An antibody Fv against a Methylobacterium DUF6894 protein

The target was a DUF6894 domain-containing protein from Methylobacterium, possibly just one domain of it.

Target sequence: MPRYHFHIIDGRTLLDPEGVELPDAAGARDEALRLVGEILRDPVQSVAFGSRWRLEATDSAGNLLLGLDLSLPVAAPAGG

Starting Fv: VH: QVQLQESGAELVRPGASVKLSCKASGYTATNAIFNWVKQRPGQGLEWIGNIRLLDDITNYNQKFKDKATLTVDKSSNTAYIQLSSPTSEDSAVYYCTRQFVVSVYWGQGTTLTVSA VL: DIQLTQSPALMSASPGEKVTMTCSASSSVDMLYWYQQKPRSSPKPWIYLGSILASGVPARFSGSGSGTSYSLTISSMEAEDAATYYCQQLDSTPYTFGGGTKLELK

Folding the sequences together gives this model.
Amino acid sequence: MPRYHFHIIDGRTLLDPEGVELPDAAGARDEALRLVGEILRDPVQSVAFGSRWRLEATDSAGNLLLGLDLSLPVAAPAGG
Amino acid sequence: QVQLQESGAELVRPGASVKLSCKASGYTATNAIFNWVKQRPGQGLEWIGNIRLLDDITNYNQKFKDKATLTVDKSSNTAYIQLSSPTSEDSAVYYCTRQFVVSVYWGQGTTLTVSA
Amino acid sequence: DIQLTQSPALMSASPGEKVTMTCSASSSVDMLYWYQQKPRSSPKPWIYLGSILASGVPARFSGSGSGTSYSLTISSMEAEDAATYYCQQLDSTPYTFGGGTKLELK
Repeated sequence: MPRYHFHIIDGRTLLDPEGVELPDAAGARDEALRLVGEILRDPVQSVAFGSRWRLEATDSAGNLLLGLDLSLPVAAPAGG
Repeated sequence: QVQLQESGAELVRPGASVKLSCKASGYTATNAIFNWVKQRPGQGLEWIGNIRLLDDITNYNQKFKDKATLTVDKSSNTAYIQLSSPTSEDSAVYYCTRQFVVSVYWGQGTTLTVSA
Repeated sequence: DIQLTQSPALMSASPGEKVTMTCSASSSVDMLYWYQQKPRSSPKPWIYLGSILASGVPARFSGSGSGTSYSLTISSMEAEDAATYYCQQLDSTPYTFGGGTKLELK
């Protein structure tokens, strides 16, 4: 199975050197969406990355398959 | 929210193999990583190794390569460490941690005592 | 293997004093973490990525540094801050820890 990498960019680049074997590019897109959802649900990640970051899914050659940009258009009320 | 449930304290004789468990709950993640950390009484922390839940990719600290075997069970979201031929030097608290991207969650630790 | 050297191994501080401890790496690291451990308790994540405070960590704590040199600072010591602090790198396996800095209240 092809190997795909999911890098996180938030002013620094958190590379995914190991990657994940997935059936095809559609599977890689589904995994990228799942990862973003899991990151958003994790309070530690939310604090670490702040209000603007992105996830890039690439193949083993480094070709970009999907970029997901996350931005908070207005800060949520503090404490909420 | 991720919670880690480690197995209970163990008392074993030298040479008797032992297997400790760490069950993660709260959600499933395909590329979550379980790490194992050893702390002898009054000593610092030693990283033993890790294993990725999705595909069993494992990395060992060379110091523990012949001592520890890491496995996972995806269906129960549980990581295991098996210690072969335990000696008194293996008496320690063993922590599991769950790592996902930058977050790290710690279990409460399992105390292993290997009788002299 | 990346070696982490913490200094000092042992220190004391009176309430209100500024505390600084260091973690030096044998090669450049980006993913440096700090943990606080009190007796009979598991280590607790304290600072992520060199500078980001974990949830619930008092604002008197800060982390700074990059590359091979990182610091943890307490702007004004409080009794509850007495603990052992460990650094760990998550850049490459083995994910090594520093030897710890024990901070005592005096």

The site combined a helical surface, where Leu35, Ile39 and Phe49 lay among Glu31, Glu38 and Gln45, with Ile8 on a strand and a loop carrying Glu18 and Val20. H: and L: mark the binder's heavy and light chains, each numbered sequentially; residues without a prefix are the target's. All structures and binding outcomes here were computed, and none was measured. Each trial mutated the best design so far, called the parent.

1. H:V101P + L:Y48R. In CDR-H3, H:Val101 sat against Ile8, Ile39 and Phe49, while the framework residue L:Tyr48 touched Val44. The variant ranked far worse and could not be placed reliably on the target. Proline may have distorted the loop, and arginine put a charge beside a nonpolar contact; either could have been responsible.

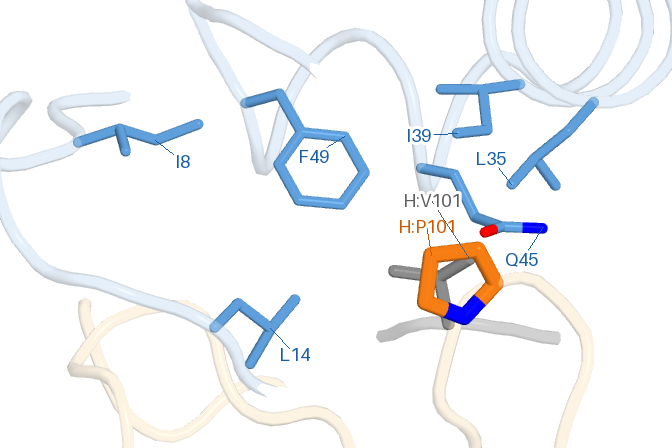
H:V101P near Ile8, Ile39 and Phe49, with the old side chain gray, the new one orange and target residues blue. Throughout, dashed lines are the polar contacts of just the one model drawn; the text goes by what most predictions agree on, which may be fewer bonds.

2. H:T30L + H:I57L + H:V101P. H:Thr30 hydrogen-bonded to Glu31, H:Ile57 leaned on Glu18, and H:Val101 met its hydrophobic patch. Predicted affinity decreased sharply, with no trustworthy pose. Proline, shared with the first trial, was the natural suspect, though it was never tested alone.

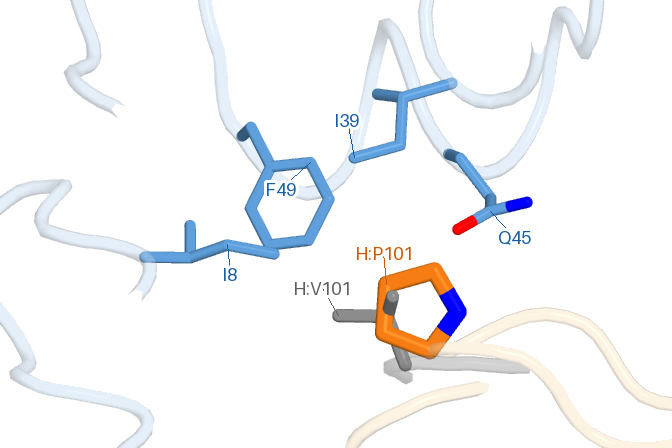
H:V101P with Ile8, Ile39, Gln45 and Phe49.

3. H:L54I + H:F100I. H:Leu54 touched Val20, and H:Phe100 lay across Leu35, Glu38 and Ile39, its backbone bonded to Gln45. The predicted effect was strongly negative, and the binding mode became uncertain. Both sites stayed hydrophobic, so shape probably mattered: isoleucine cannot cover the same surface as a phenyl ring.

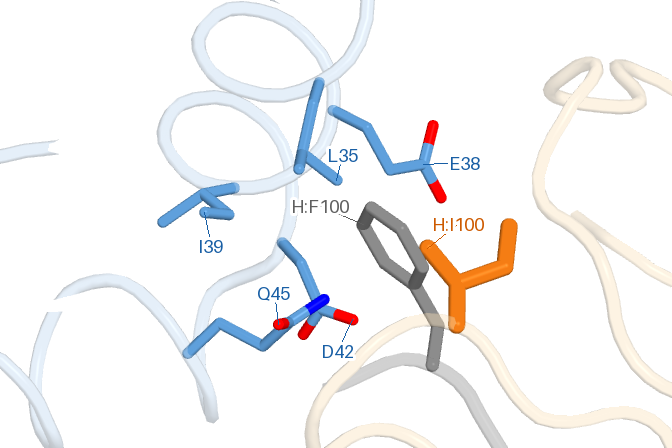
H:F100I with Leu35, Glu38, Ile39 and Gln45.

4. H:I57S + H:Q99E. H:Ile57 rested on Glu18, whereas H:Gln99 had no persistent partner. The ranking hardly moved. Neither new residue held a contact. H:Arg52 gained a salt bridge to Asp16, but hydrogen bonds to Glu31 and Asp42 disappeared, so gains and losses may have cancelled.

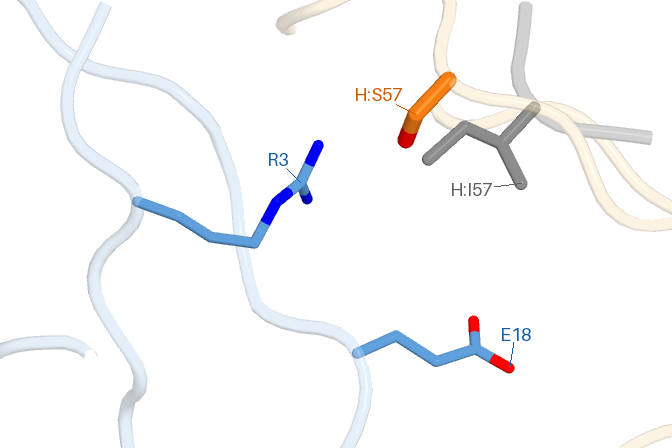
H:I57S beside Arg3 and Glu18.

5. H:T28K + H:T30R + H:V102T. H:Thr28 grazed Glu38, H:Thr30 bonded to Glu31, and H:Val102 touched Gln45 and Phe49, with a backbone bond to Gln45. Predicted affinity was essentially unchanged. H:Thr102 added a hydrogen bond to Gln45, and H:Lys28 stayed peripheral. H:Arg30 paired with Glu31 but also approached Arg34, whose repulsion may have offset the benefit.

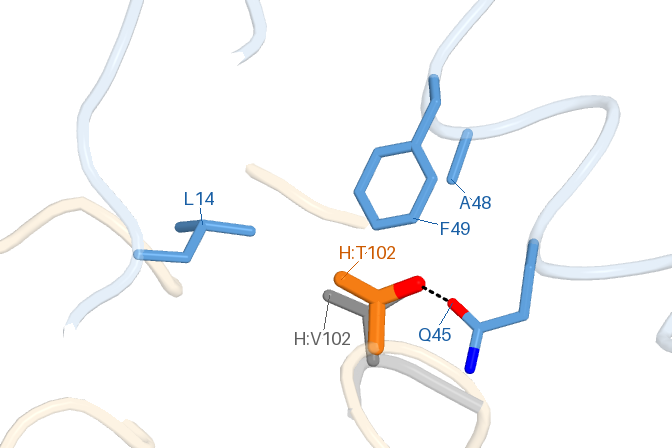
H:V102T with Gln45, Ala48 and Phe49.

6. H:T30S + L:I52N. The original side chains bonded to Glu31 and rested on Ala48, respectively. The variant was level with the parent by the score. H:Ser30 bonded to both Glu31 and Arg34, and L:Asn52 still touched Ala48, suggesting that both positions tolerated small polar residues.

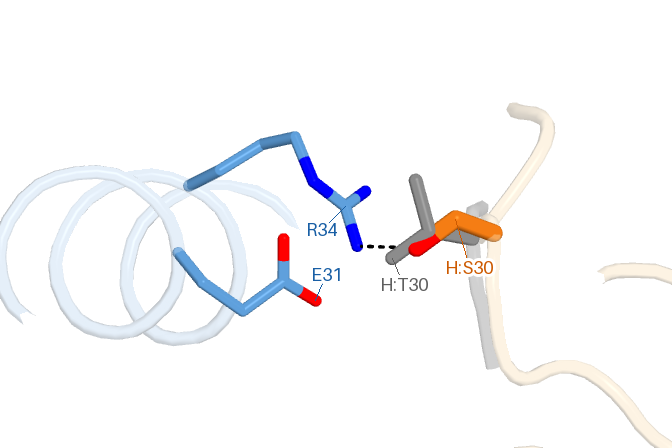
H:T30S with Glu31 and Arg34.

7. H:A29R + L:L49D. H:Ala29 only brushed Glu38, as L:Leu49 did Arg12. This design was predicted to bind far more weakly and had no dependable pose. The charges looked complementary, but arginine may not have fitted, or aspartate may have paid too much to shed its water.

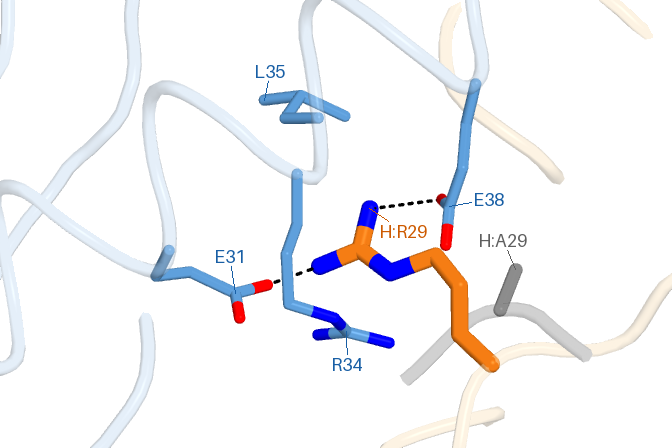
H:A29R near Glu31, Arg34, Leu35 and Glu38.

8. H:R52F + H:I57L + H:F100Y. H:Arg52 bonded to the Gly19 backbone while lying near the like-charged Arg3; H:Ile57 touched Glu18, and H:Phe100 covered Leu35, Glu38 and Ile39. The result was far inferior by the score, with no reliable placement. A tyrosine hydroxyl may have suited that largely nonpolar seat poorly, although the CDR-H2 mutations could equally have contributed.

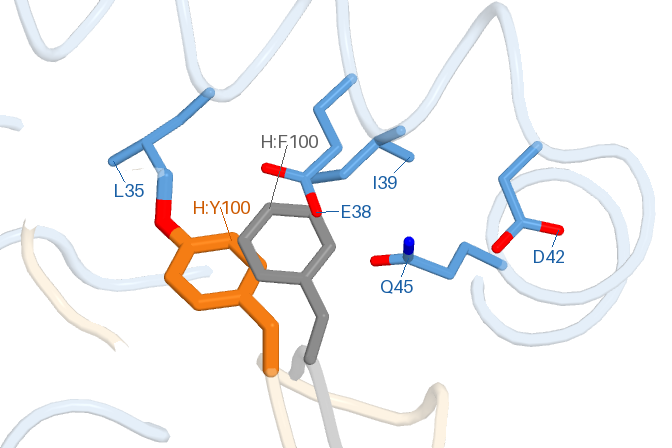
H:F100Y with Leu35, Glu38, Ile39 and Asp42.

9. H:N31H + L:D30S + L:Y95K. H:Asn31 just reached Glu31 and Leu35, and neither light-chain residue had a steady contact. The variant ranked better and became the parent. H:His31 hydrogen-bonded to Glu31 and lay against it and Leu35, as suits a ring that is both flat and polar. The light-chain mutations made no lasting contacts, but their added net positive charge may have helped near this acidic site.

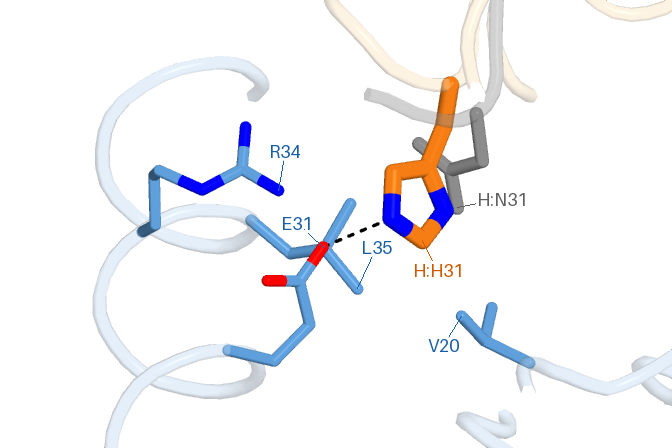
H:N31H with Glu31, Arg34 and Leu35.

10. H:A29K + H:H31V. H:Ala29 skimmed Glu38, and H:His31 engaged Glu31 and Leu35. Predicted affinity decreased steeply, and the complex could not be modelled with confidence. Valine could not supply histidine's hydrogen bond, and lysine, like arginine earlier, may have been too long for H:Ala29's place.

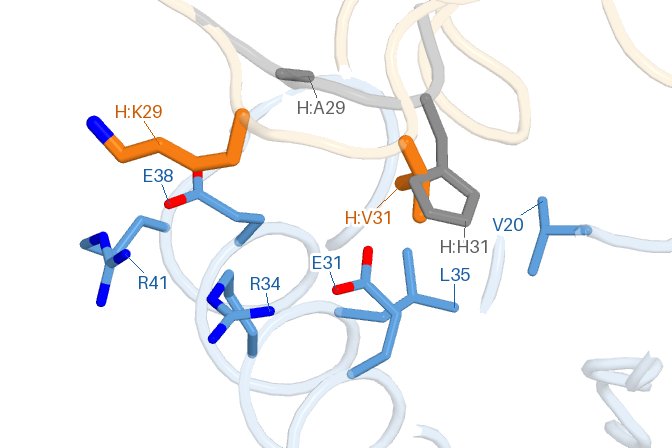
H:H31V and H:A29K near Glu31, Leu35 and Glu38.

11. H:Y27F + H:R52G + L:L49D. In this parent, H:Tyr27 touched Arg41 and bonded to Asp42, H:Arg52 bonded to Gly19, and L:Leu49 rested on Arg12. The variant ranked far worse, without a credible pose. Two hydrogen-bonding groups had been removed, and L:L49D appeared in a second large loss, but the causes could not be separated.

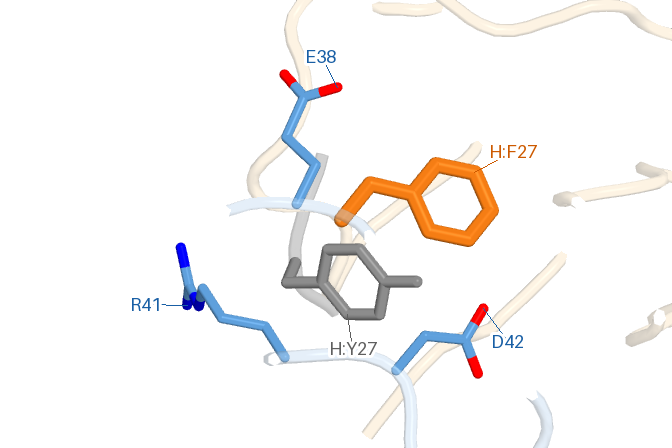
H:Y27F, laid onto the earlier design's pose, with Glu38, Arg41 and Asp42.

12. H:R52S + H:V101T + H:Y105S. H:Arg52 bonded to Gly19, H:Val101 contacted Ile8, Ile39 and Phe49, and H:Tyr105 bonded to Asp42. The predicted effect was large and negative. H:Ser52 scarcely reached Val20, and H:Ser105 held nothing. H:Thr101 gained a bond to Gln45 but lost Phe49, probably a poor exchange in a hydrophobic patch.

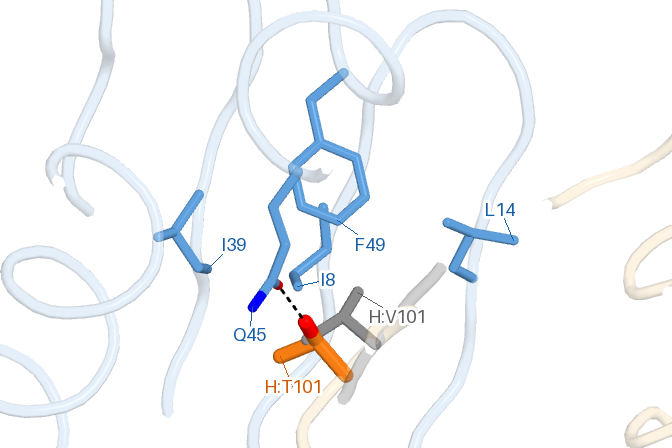
H:V101T with Ile8, Ile39, Gln45 and Phe49.

13. H:I57S + L:I52N. H:Ile57 now only grazed Arg3 and Glu18, while L:Ile52 touched Ala48. Predicted affinity increased, and both mutations were kept. The new side chains made only marginal contacts, but H:Asn50 gained a bond to Glu18, and H:Arg52 reached Asp16 and Val20; H:Tyr27 let go of Asp42. Serine may have allowed CDR-H2 to settle closer. Each mutation had appeared in a neutral trial, so context seemed to matter.

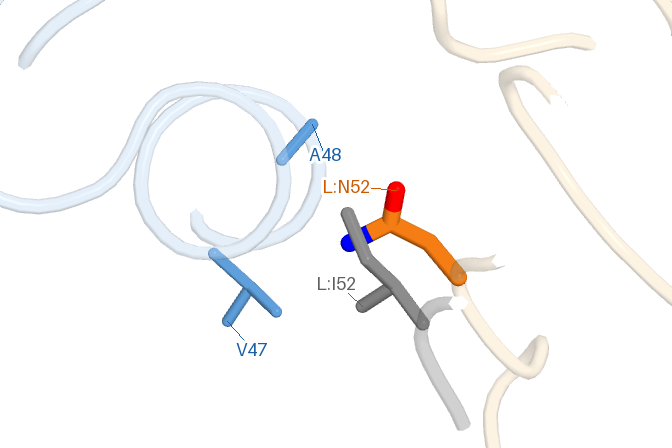
L:I52N beside Val47 and Ala48.

14. H:R52H + L:Y48W. H:Arg52 contacted Asp16, Gly19 and Val20, and L:Tyr48 touched only Val44. The pair was predicted to bind much more tightly and was carried forward. L:Trp48 spread across Val44, Val47 and Ala48, while H:His52 kept only Val20 and H:Ser57 gained a bond to Arg3. Broader nonpolar coverage plausibly outweighed the lost salt bridge, though neither mutation was isolated.

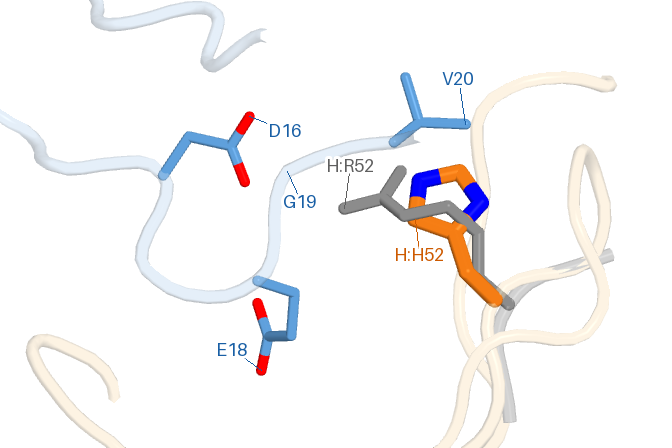
H:R52H with Asp16, Glu18, Gly19 and Val20.

15. H:N50K + H:H52W + L:S30M. H:Asn50 bonded to Glu18, H:His52 touched Val20, and L:Ser30 by now bonded to the Thr13 backbone. By the score, the variant was far inferior. H:Lys50 formed a salt bridge with Glu18, H:Trp52 stayed on Val20, and L:Met30 traded the hydrogen bond for contact with Arg12, Thr13 and Leu14. H:His31 lost its packing against Phe6 and Glu31, hinting that the added bulk shifted the Fv.

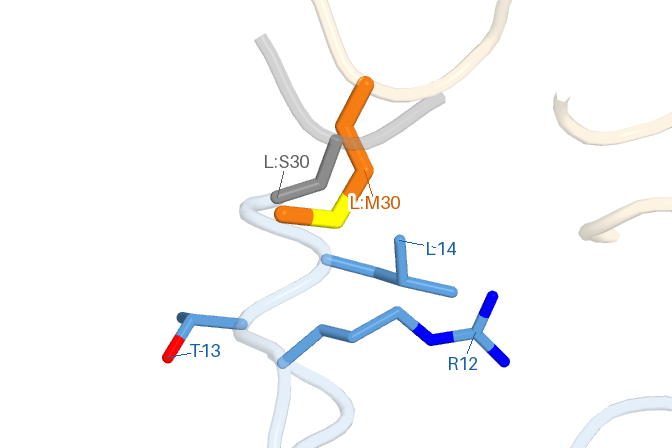
L:S30M with Arg12, Thr13 and Leu14.

16. H:T30F + H:F100L + H:Y105H. H:Thr30 now bonded to Glu38, H:Phe100 spanned Leu35, Glu38, Ile39, Asp42 and Gln45, and H:Tyr105 brushed Val44. The design ranked worse. H:Phe30 reached Arg34 but lost the side-chain bond to Glu38, and H:His105 had no steady partner. H:Leu100 kept only Glu38 and the backbone bond to Gln45, so lost hydrophobic contact was a likely cause.

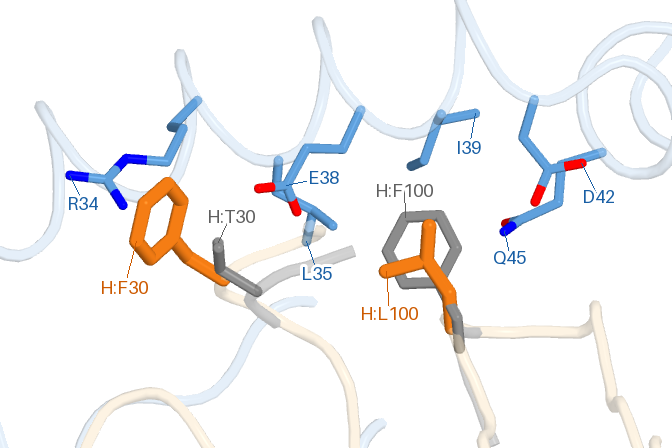
H:F100L and H:T30F with Arg34, Leu35, Glu38 and Ile39.

17. H:D55K + H:S57L + H:N59R. H:Asp55 formed a salt bridge with Arg3 and contacted Val20 and Glu21, H:Ser57 bonded to Arg3, and H:Asn59 grazed Glu18. Predicted affinity decreased greatly. H:Lys55 paired with Glu31 instead, H:Leu57 hardly met the target, and H:Arg59 lay on Glu18, close to Arg3. Arg3 had thus lost two partners and gained a repelling neighbour, which probably explained the drop.

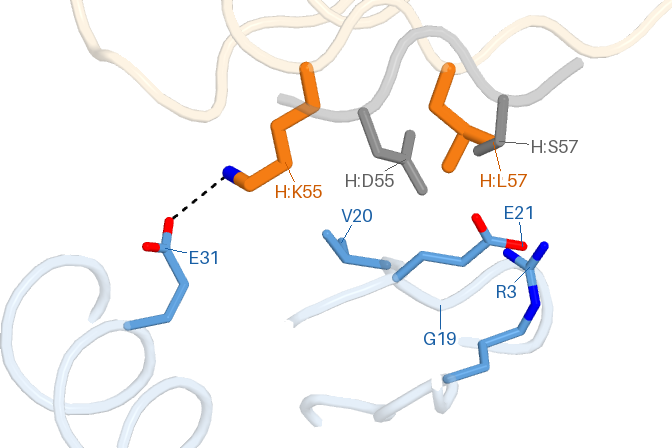
H:D55K and H:S57L with Arg3, Val20, Glu21 and Glu31.

The best design came from trial 14 and carried H:N31H + H:R52H + H:I57S + L:D30S + L:Y48W + L:I52N + L:Y95K. It ranked far better than the start, and its interface was predicted with confidence.

Final Fv: VH: QVQLQESGAELVRPGASVKLSCKASGYTATHAIFNWVKQRPGQGLEWIGNIHLLDDSTNYNQKFKDKATLTVDKSSNTAYIQLSSPTSEDSAVYYCTRQFVVSVYWGQGTTLTVSA VL: DIQLTQSPALMSASPGEKVTMTCSASSSVSMLYWYQQKPRSSPKPWIWLGSNLASGVPARFSGSGSGTSYSLTISSMEAEDAATYYCQQLDSTPKTFGGGTKLELK

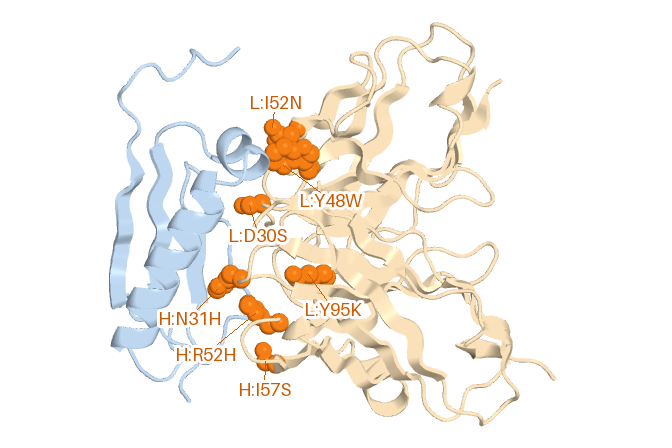
The final complex, with the target pale blue, the binder pale orange and side chains that differ from the start as orange spheres.

The predictions favored a hydrophobic centre, with H:Phe100 on Leu35 and Ile39, H:Val101 on Ile39 and Phe49, and a broad aromatic, L:Trp48, over Val44, Val47 and Ala48. H:Val102 and H:Ser103 added hydrogen bonds to Gln45. Around this centre they favored well-matched polar partners: H:His31 for Glu31, H:Thr30 for Glu38, H:Asn50 and L:Lys95 for Glu18, H:Asp55 and H:Ser57 for Arg3, and L:Ser30 for the Thr13 backbone, with the compact H:His52 ring on Val20.

They disfavored designs that replaced H:Phe100, put proline or threonine at H:Val101, placed long basic residues at H:Ala29, put aspartate at L:Leu49, or added bulk and positive charge to CDR-H2 near Arg3. Because mutations always came in groups, these preferences remained inferences, but a new salt bridge was repeatedly no guarantee of tighter predicted binding.